Antibody Fv variants against holo-[acyl-carrier-protein] synthase

The target is holo-[acyl-carrier-protein] synthase from an unclassified Candidatus Omnitrophota bacterium.

Target sequence: MKILQGIDLVKISRMEAAIKRGGKRFLERVFSKAERKYCSGKRMMFEHYAARFAAKEALIKATGIRLKKGQRLAEIEVRHEKTGKPFLSLTTAMRRAARLDARDRVELSIAHEREYAIANVVIVKPR

Starting Fv, numbered sequentially along each chain: VH: QVQLQESGPGLVKPSETLSLTCTVSGYSSSRYVFYNWIRQPFGKGLEWMGYIDNEGDTSFNPSLKNRVTISRDTSKNQFSLKLSSVTAADTAVYYCARTDVDDDKDYWGQGTTVTVSS VL: DIQMTQSPSSLSASVGDRVTITCRASQDVYGALNWYQQKPGKAPKLLIYYADSLQSGVPSRFSGSGSGTDYTFTISSLQPEDIATYFCQQTFYAPLTFGGGTKLEIK

Modelled complex:
């Protein structure tokens, strides 16, 4: 059994600045269409964006992947179960790049308070 | 296939509260959903009034000066609009609309006319 | 609030013409812009979302483009059934404001 872990802390105001500086191109590279539809128009939209960014960065830290040309953070998608529990959904290509197979368990936890969003990813590889 | 239908009184007296319900039928697998209310005064444009999402988060148009409440009853597959202290200016066609984020679907009711008159 | 300035307010064109409608946002909306078609007595119908994505089942003669504050909706070859009022809507900042609309008529 092998355990991988990653954590990332994102200042919400820096996420707002990054979106405003990078515009539509930044949003499309970093966030899936579903994530952008969910976050945009919300009262606290930059908090929601920051949390998702932190989750993607935490996964990258846990797996050690380096994105190749043409691969985007948008391929690491934050979704929620009916219970409201967040989880990561990866494209097939991104799952392969992260060396994640069907037996691997990827657990995500997100919190935010005041100025920051934080995400933790724990991966359990049963062998 | 999702369908939406507005219901409620078509006539409301000034200073009273306008109350509408949107009944949602059919099935969608979308996990993220926005439930919106939009109105259109006769011969005029569309005005977004607000939303409630599937997590209970709300946002309202500040032009409505806190007169708007949007709520859900998930057991009945309904979401509702309340607009307080109505005047003749609130006379419009009222639409409910649903945006399914996961499958890029957009659903509208056929609209209901609400007249504010003595 | 983001103000959406839509032009023209009305337009008359012939079948087969290329039709262009524009929306200008008072600030960047990062491509979060929808285009709707509304026929008399009917609810609006979404045609284009995220500036340039065609909704399922919408004919390919409809298209959208733009970024920043300036967005364009195009009908490449006008058909008789395209008589309607067209609205843009930005969806980045609440309140999710609509443009004033463009009434399209056939000559």
């Amino acid at each position: 059994m092998k355990i991988l872990q990653g954590i990332d802390l994102v200042k919400i105001s820096r996420m707002e600045a990054a979106i405003k500086r990078g515009g539509k191109r930044f949003l499309e590279r970093v966030f899936s269409k579903a994530e952008r539809k969910y976050c945009s128009g919300k009262r606290m939209m930059f908090e929601h964006y920051a949390a998702r960014f932190a989750a993607k960065e935490a996964l990258i830290k846990a797996t050690g992947i380096r994105l190749k040309k043409g691969q985007r953070l948008a391929e690491i998608e934050v979704r929620h179960e009916k219970t409201g529990k967040p989880f990561l959904s990866l494209t097939t290509a991104m799952r392969r790049a992260a060396r994640l197979d069907a037996r691997d368990r990827v657990e995500l936890s997100i919190a935010h308070e005041r100025e920051y969003a934080i995400a933790n990813v724990v991966i359990v590889k049963p062998r | 296939q999702v369908q939406l239908q507005e219901s409620g009184p078509g006539l409301v007296k000034p200073s009273e509260t306008l109350s509408l319900t949107c009944t949602v039928s059919g099935y969608s697998s979308s996990r993220y959903v926005f439930y919106n209310w939009i109105r259109q005064p006769f011969g005029k444009g569309l005005e977004w009034m607000g939303y409630i999402d599937n997590e209970g988060d709300t946002s309202f148009n500040p032009s409505l000066k806190n007169r708007v409440t949007i709520s859900r009853d998930t057991s009945k597959n309904q979401f509702s609009l309340k607009l307080s202290s109505v005047t003749a200016a609130d006379t419009a066609v009222y639409y409910c609309a649903r945006t399914d984020v996961d499958d890029d679907k957009d659903y509208w009711g056929q609209g209901t006319t609400v007249t504010v008159s003595s | 609030d983001i103000q959406m300035t839509q032009s023209p307010s009305s337009l008359s064109a012939s079948v087969g013409d290329r039709v262009t409608i524009t929306c200008r946002a008072s600030q960047d909306v990062y491509g979060a812009l929808n285009w709707y078609q509304q026929k008399p007595g009917k609810a609006p119908k979404l045609l284009i979302y995220y500036a340039d994505s065609l909704q399922s089942g919408v004919p390919s003669r409809f298209s959208g483009s733009g970024s920043g504050t300036d967005y364009t909706f195009t009908i490449s070859s006008l058909q008789p059934e395209d008589i309607a009022t067209y609205f843009c809507q930005q969806t980045f900042y609440a309140p999710l404001t609509f443009g004033g609309g463009t009434k399209l008529e056939i000559k």

Nothing here was measured: every structure and every effect on binding is a computer prediction.

1. What follows from VH D102G in CDR-H3 together with VL D52N in CDR-L2? Result: A large predicted loss against the starting design. VH Asp102 forms a salt bridge with target Arg79, and VL Asp52 with target Lys24. Both swaps remove a negative charge, which may explain why the variant cannot be placed reliably.

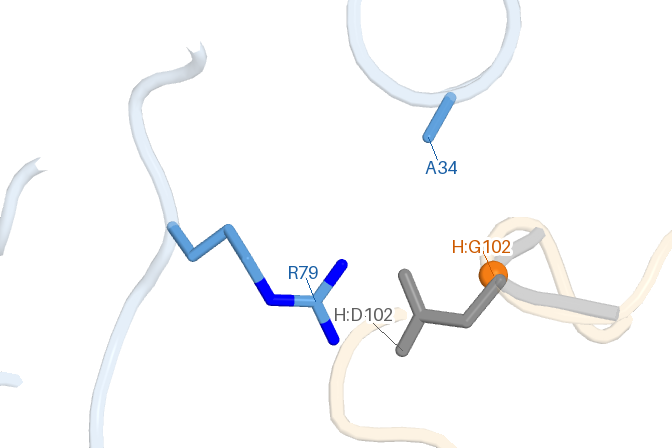
VH D102G is overlaid on the earlier pose near target Ala34 and Arg79, with the old side chain gray, the new one orange and target residues blue. Each close-up shows one of several predicted models, with close polar atoms joined by dashes; the text goes by what most predictions agree on, which may be fewer bonds.

2. How does the Fv fare with VH R31E in CDR-H1 and VL Y30F and A32W in CDR-L1? Result: Computed binding goes up sharply, and this becomes the current lead. VL Trp32 packs against target Arg36, Lys37 and Ser40, where alanine made no steady contact. VL Phe30 keeps target Ile19, Gly23 and Leu27 but leaves Lys20. VH Glu31 only grazes target His80, whose backbone the arginine hydrogen-bonded. The added indole surface is a plausible cause, though no swap is tested alone.

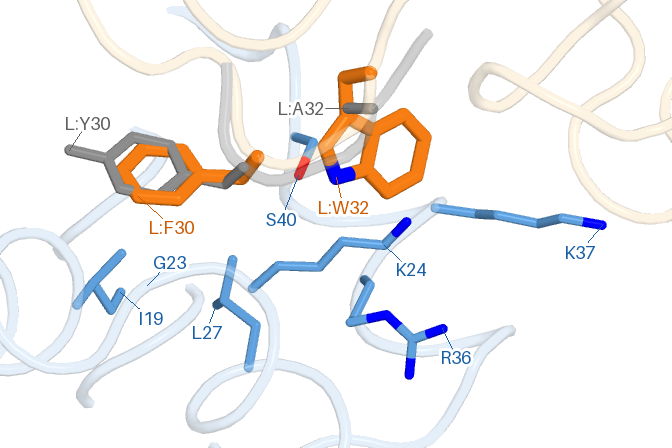
VL Y30F and A32W are shown with target Ile19, Gly23, Leu27, Arg36, Lys37 and Ser40.

3. What about VH Y32F in CDR-H1, VH D104Y in CDR-H3 and VL F92L in CDR-L3? Result: Predicted binding is greatly reduced, with no dependable pose. In the current lead, VH Tyr32 rests on target Tyr38, VH Asp104 pairs with target Lys37, and VL Phe92 covers target Leu27, Ser40 and Met45. Losing the charge or shrinking the hydrophobic cover could each contribute.

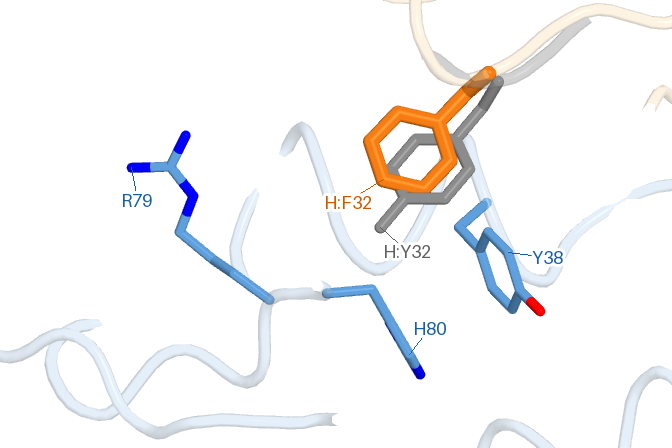
VH Y32F is overlaid on the earlier pose near target Tyr38, Arg79 and His80.

4. What happens when VH Y32F comes with VL Y93L and L96I in CDR-L3? Result: The predicted loss is large, and the docking is uncertain. VL Tyr93 normally lies against target Met45 and Phe46, and VL Leu96 against target Gly41. Leucine may be a poor substitute for a flat ring beside methionine and phenylalanine, but the three effects cannot be separated.

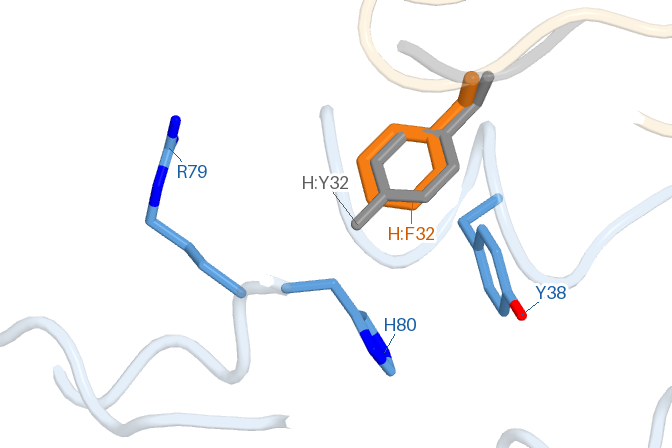
VH Y32F is shown beside target Tyr38, Arg79 and His80.

5. What does VH E55S do in CDR-H2? Result: Computed binding goes down steeply. VH Glu55 hydrogen-bonds to target Tyr38 and packs against it, while serine hardly reaches it. VH Glu31 picks up a salt bridge to target Arg79, evidently too little to compensate. The position appears to need glutamate's reach, its charge or both.

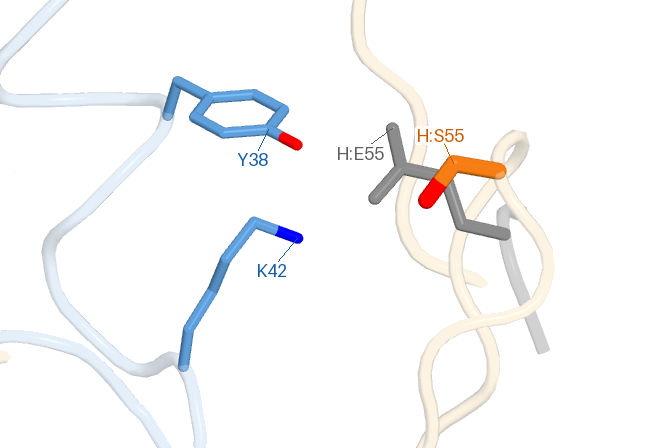
VH E55S is shown with target Tyr38 and Lys42.

6. What is the effect of VL Y93G in CDR-L3? Result: A large predicted loss, leaving no convincing complex. Glycine removes the ring that meets target Met45 and Phe46 and may also loosen the loop. Since the swap is made alone, it marks VL Tyr93 as important.

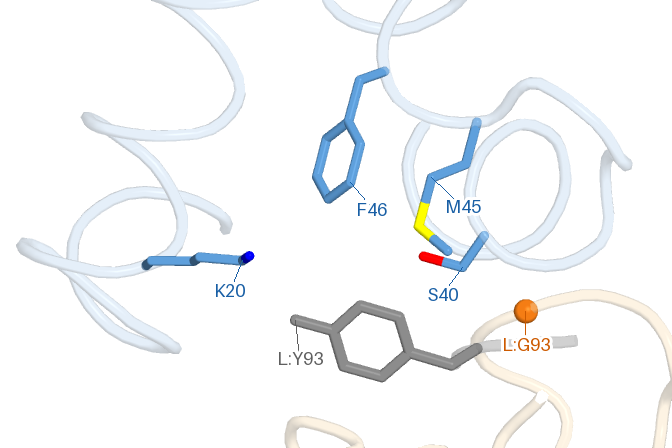
VL Y93G is shown near target Lys20, Ser40, Met45 and Phe46.

7. How does VH T99R in CDR-H3 compare with the current lead? Result: Predicted binding is improved, and the swap is carried forward. Neither threonine nor arginine touches the target steadily, so direct contacts do not explain the gain. Elsewhere, VL Tyr50 shifts from target Lys24 and Glu28 to Lys33 and Lys37, and VL Tyr93 adds target Lys20, suggesting an indirect adjustment.

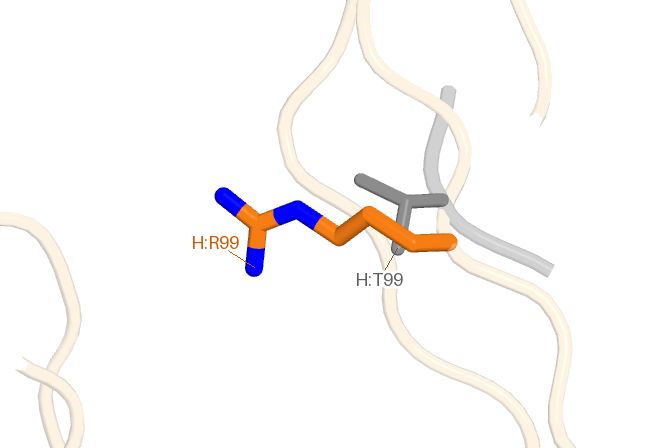
VH T99R is shown with no target residue close enough to draw.

8. What comes of combining VH Y32F, VH T58D in CDR-H2 and VL Y50S in CDR-L2? Result: Computed binding goes down. VH Phe32 still meets target Tyr38, and VH Asp58 keeps the backbone hydrogen bond to target Arg43. The visible casualty is VL Tyr50's packing on target Lys33 and Lys37, which serine cannot reach, although the other swaps may share the cost.

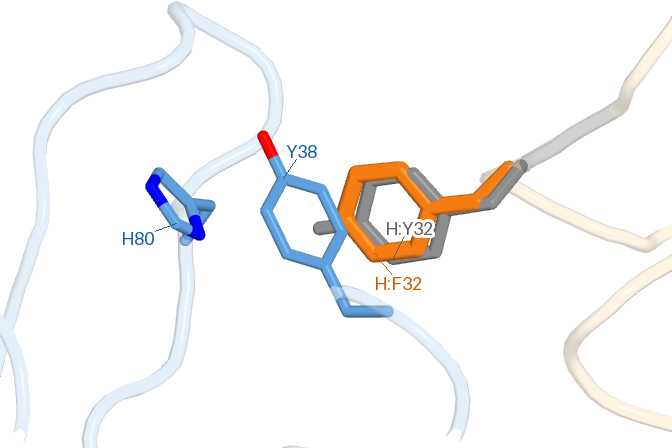
VH Y32F is shown with target Tyr38 and His80.

9. Where does a variant with VH E31Y in CDR-H1 and VL F92L and Y93N in CDR-L3 land? Result: Far below the current lead in predicted binding, without a trustworthy pose. VH Glu31 only brushes target Lys82, whereas the two VL rings together cover target Lys20, Leu27, Ser40, Met45 and Phe46. Their removal is the likelier cause, consistent with variant 6.

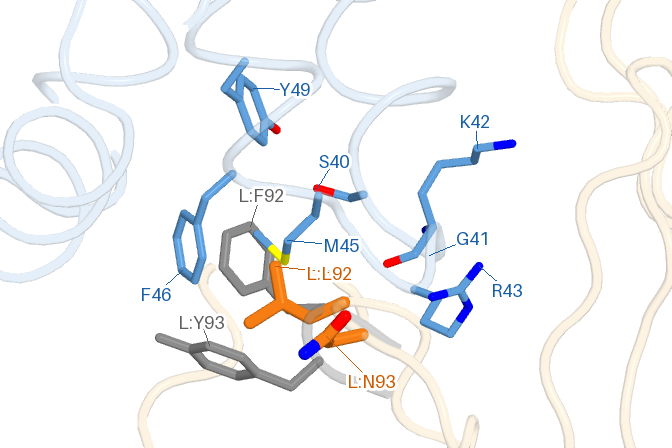
VL F92L and Y93N are shown near target Ser40, Gly41, Met45, Phe46 and Tyr49.

10. What happens with VL W32D in CDR-L1 plus VL A94H and L96Y in CDR-L3? Result: Predicted binding is heavily reduced, and no clear binding mode emerges. Aspartate gives up the broad indole face lying on target Arg36 and Ser40. VL Ala94 and Leu96 both sit near target Gly41, so larger rings there might crowd that loop.

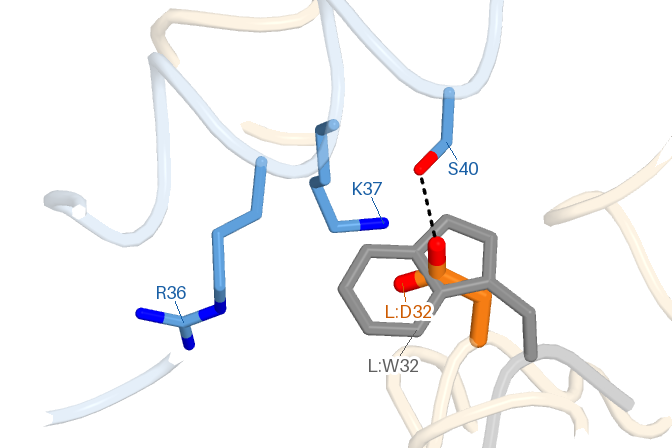
VL W32D is shown with target Arg36, Lys37 and Ser40.

11. What does VH Y32K do in CDR-H1? Result: Predicted binding is essentially unchanged, and the current lead stays. Lysine packs on target Tyr38 as tyrosine did, and VH Tyr51 gains a hydrogen bond to the backbone of target Gly41. A long chain with a polar tip can apparently stand in for the ring.

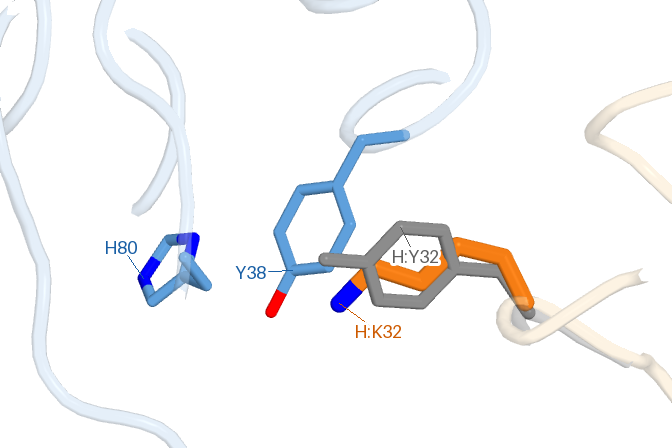
VH Y32K is shown beside target Tyr38 and His80.

12. How do VH D102E in CDR-H3 and VL F30V in CDR-L1 perform together? Result: A predicted gain, making this variant the current lead. VH Glu102 keeps the backbone hydrogen bond to target Lys37. VL Val30 retains target Gly23 and Leu27 and trades Ile19 for Lys24, while VL Phe92 takes up target Ile19. VH Tyr51 also bonds to the backbone of target Gly41. The smaller valine may let its neighbor settle in, though either swap could be responsible.

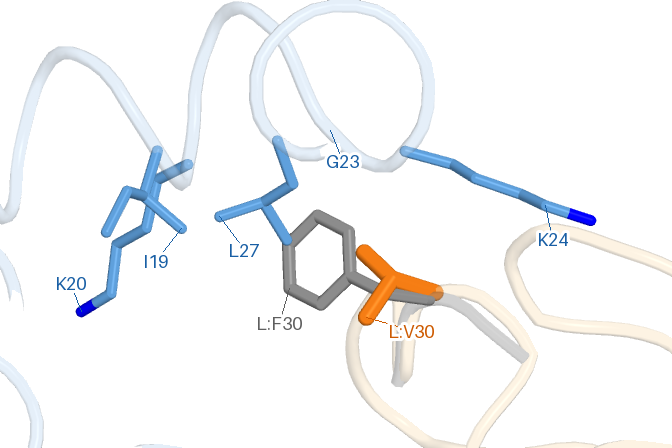
VL F30V is shown with target Ile19, Lys20, Gly23, Lys24 and Leu27.

13. What follows from VH Y32D and F34D in CDR-H1? Result: Computed binding goes down by a wide margin. VH Asp32 still contacts target Tyr38, but VH Asp34 scarcely meets target Lys42, where phenylalanine packed on both Gly41 and Lys42. VH Glu55 also loses its salt bridge to that lysine. Even beside a positive residue, short acids seem unable to replace this packing.

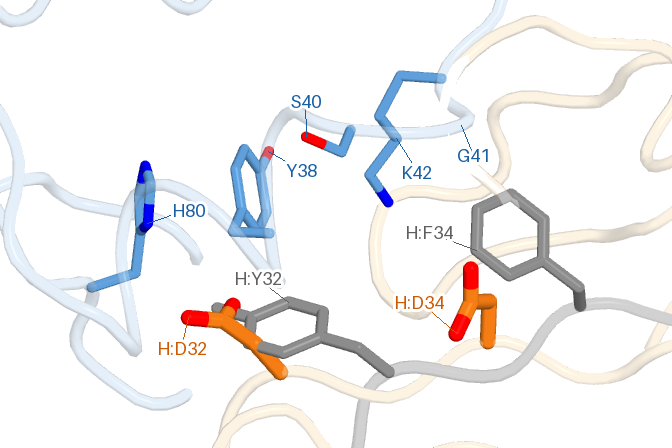
VH Y32D and F34D are shown with target Tyr38, Gly41 and Lys42.

14. What about VL V30F in CDR-L1 with VL L96R in CDR-L3? Result: Predicted binding is reduced. VL Phe30 reclaims target Ile19, and VL Phe92 loses it, reversing the shift in variant 12. VL Arg96 adds a hydrogen bond to the backbone of target Gly41, but VH Phe34 and Tyr51 both lose contact with that glycine. The new contacts may simply displace better ones.

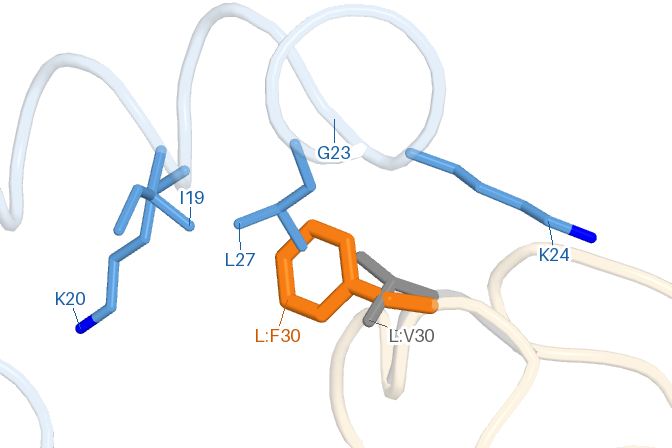
VL V30F is shown with target Ile19, Gly23, Lys24 and Leu27.

15. What does VH Y32F in CDR-H1 do alone? Result: It brings a predicted loss. The ring still packs on target Tyr38, while VH Val101 loses a backbone hydrogen bond to target Lys37. Lysine's tolerance here hints that a polar tip helps, though the contacts do not show how. This swap may also have contributed in variants 3, 4 and 8.

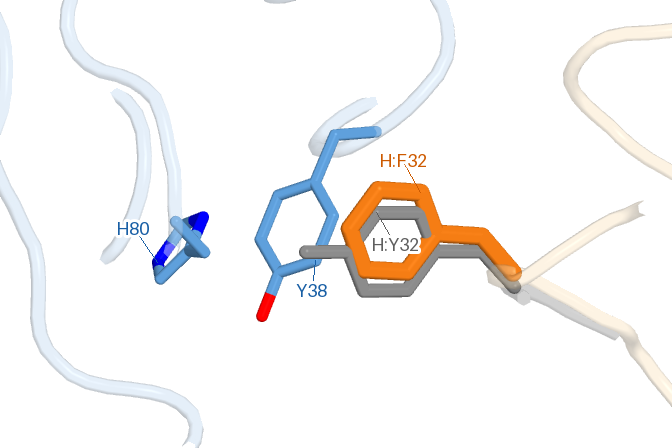
VH Y32F is shown next to target Tyr38 and His80.

16. How does the Fv respond to VL D28Y in CDR-L1 and VL F92Y in CDR-L3? Result: Computed binding goes down drastically, and the placement becomes unreliable. VL Asp28 only skims target Gly23, whereas VL Phe92 nestles among target Ile19, Leu27, Ser40 and Met45. A hydroxyl may fit poorly in that largely nonpolar spot, but the added bulk at VL position 28 could also matter.

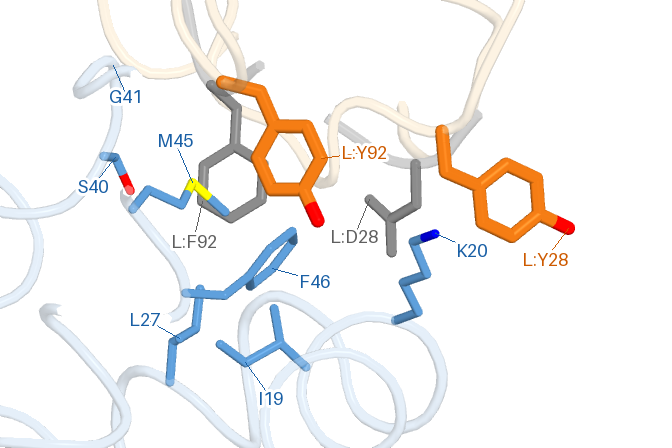
VL F92Y and D28Y are shown near target Ile19, Leu27, Ser40 and Met45.

17. What comes of VH D53S in CDR-H2 with VL D28G and V30I in CDR-L1? Result: Predicted binding is reduced, and the Fv docks differently. Serine forfeits VH Asp53's salt bridge to target Lys42, and VL Gly28 makes no steady contact. VL Ile30 meets target Phe26, Phe53 and Leu73 instead of Gly23, Lys24 and Leu27. With the whole pose shifted, no single swap can be blamed.

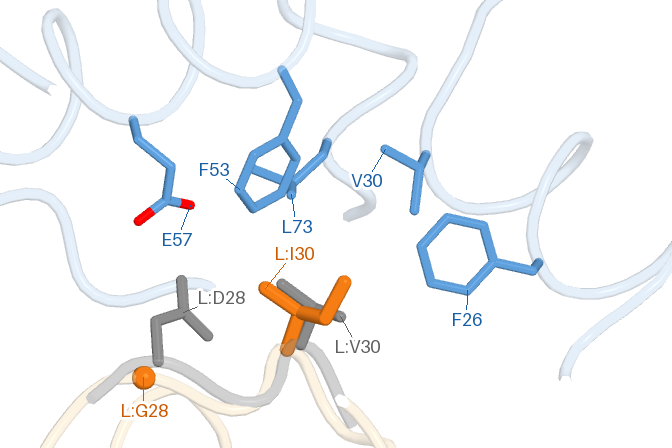
VL V30I and D28G are shown near target Phe26, Phe53 and Leu73, with the earlier binder overlaid on the new pose.

The best design overall is variant 12, carrying VH R31E, T99R and D102E and VL Y30V and A32W. It has a confidently modelled interface and a large predicted gain over the start.

Final sequence: VH: QVQLQESGPGLVKPSETLSLTCTVSGYSSSEYVFYNWIRQPFGKGLEWMGYIDNEGDTSFNPSLKNRVTISRDTSKNQFSLKLSSVTAADTAVYYCARRDVEDDKDYWGQGTTVTVSS VL: DIQMTQSPSSLSASVGDRVTITCRASQDVVGWLNWYQQKPGKAPKLLIYYADSLQSGVPSRFSGSGSGTDYTFTISSLQPEDIATYFCQQTFYAPLTFGGGTKLEIK

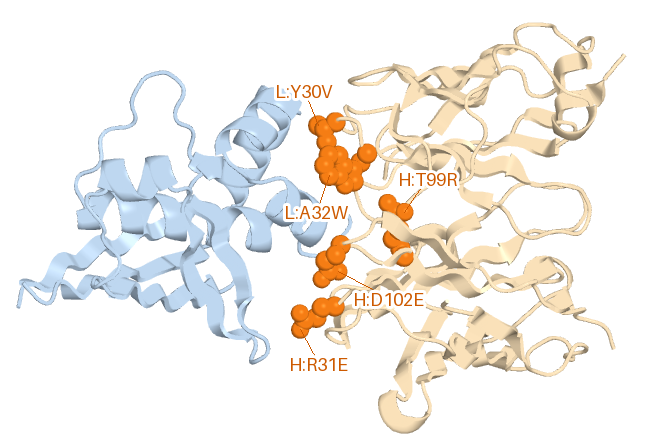
The final complex shows the target in pale blue and the binder in pale orange, with side chains that differ from the start as orange spheres.

For this target, the predictions favor aromatic packing flanked by well-placed acids. VL Phe92 and Tyr93 cover the target's hydrophobic Ile19, Leu27, Met45 and Phe46, with a compact VL Val30 alongside. VL Trp32, VL Tyr50 and VH Phe34 lay rings along the target stretch from Arg36 to Lys42. VH Asp53 and Glu55 pair with target Lys42, and VH Asp104 with target Lys37. VH Glu55 also holds target Tyr38, against which VH position 32 accepts tyrosine or lysine. VH Arg99 is favored despite making no steady contact.

The clearest swaps to avoid, each a predicted loss on its own, are VH E55S, VL Y93G and VH Y32F. Combined swaps also argue, less firmly, against changing VL Phe92, replacing interface rings with small polar residues, removing salt-bridging acids or crowding target Gly41.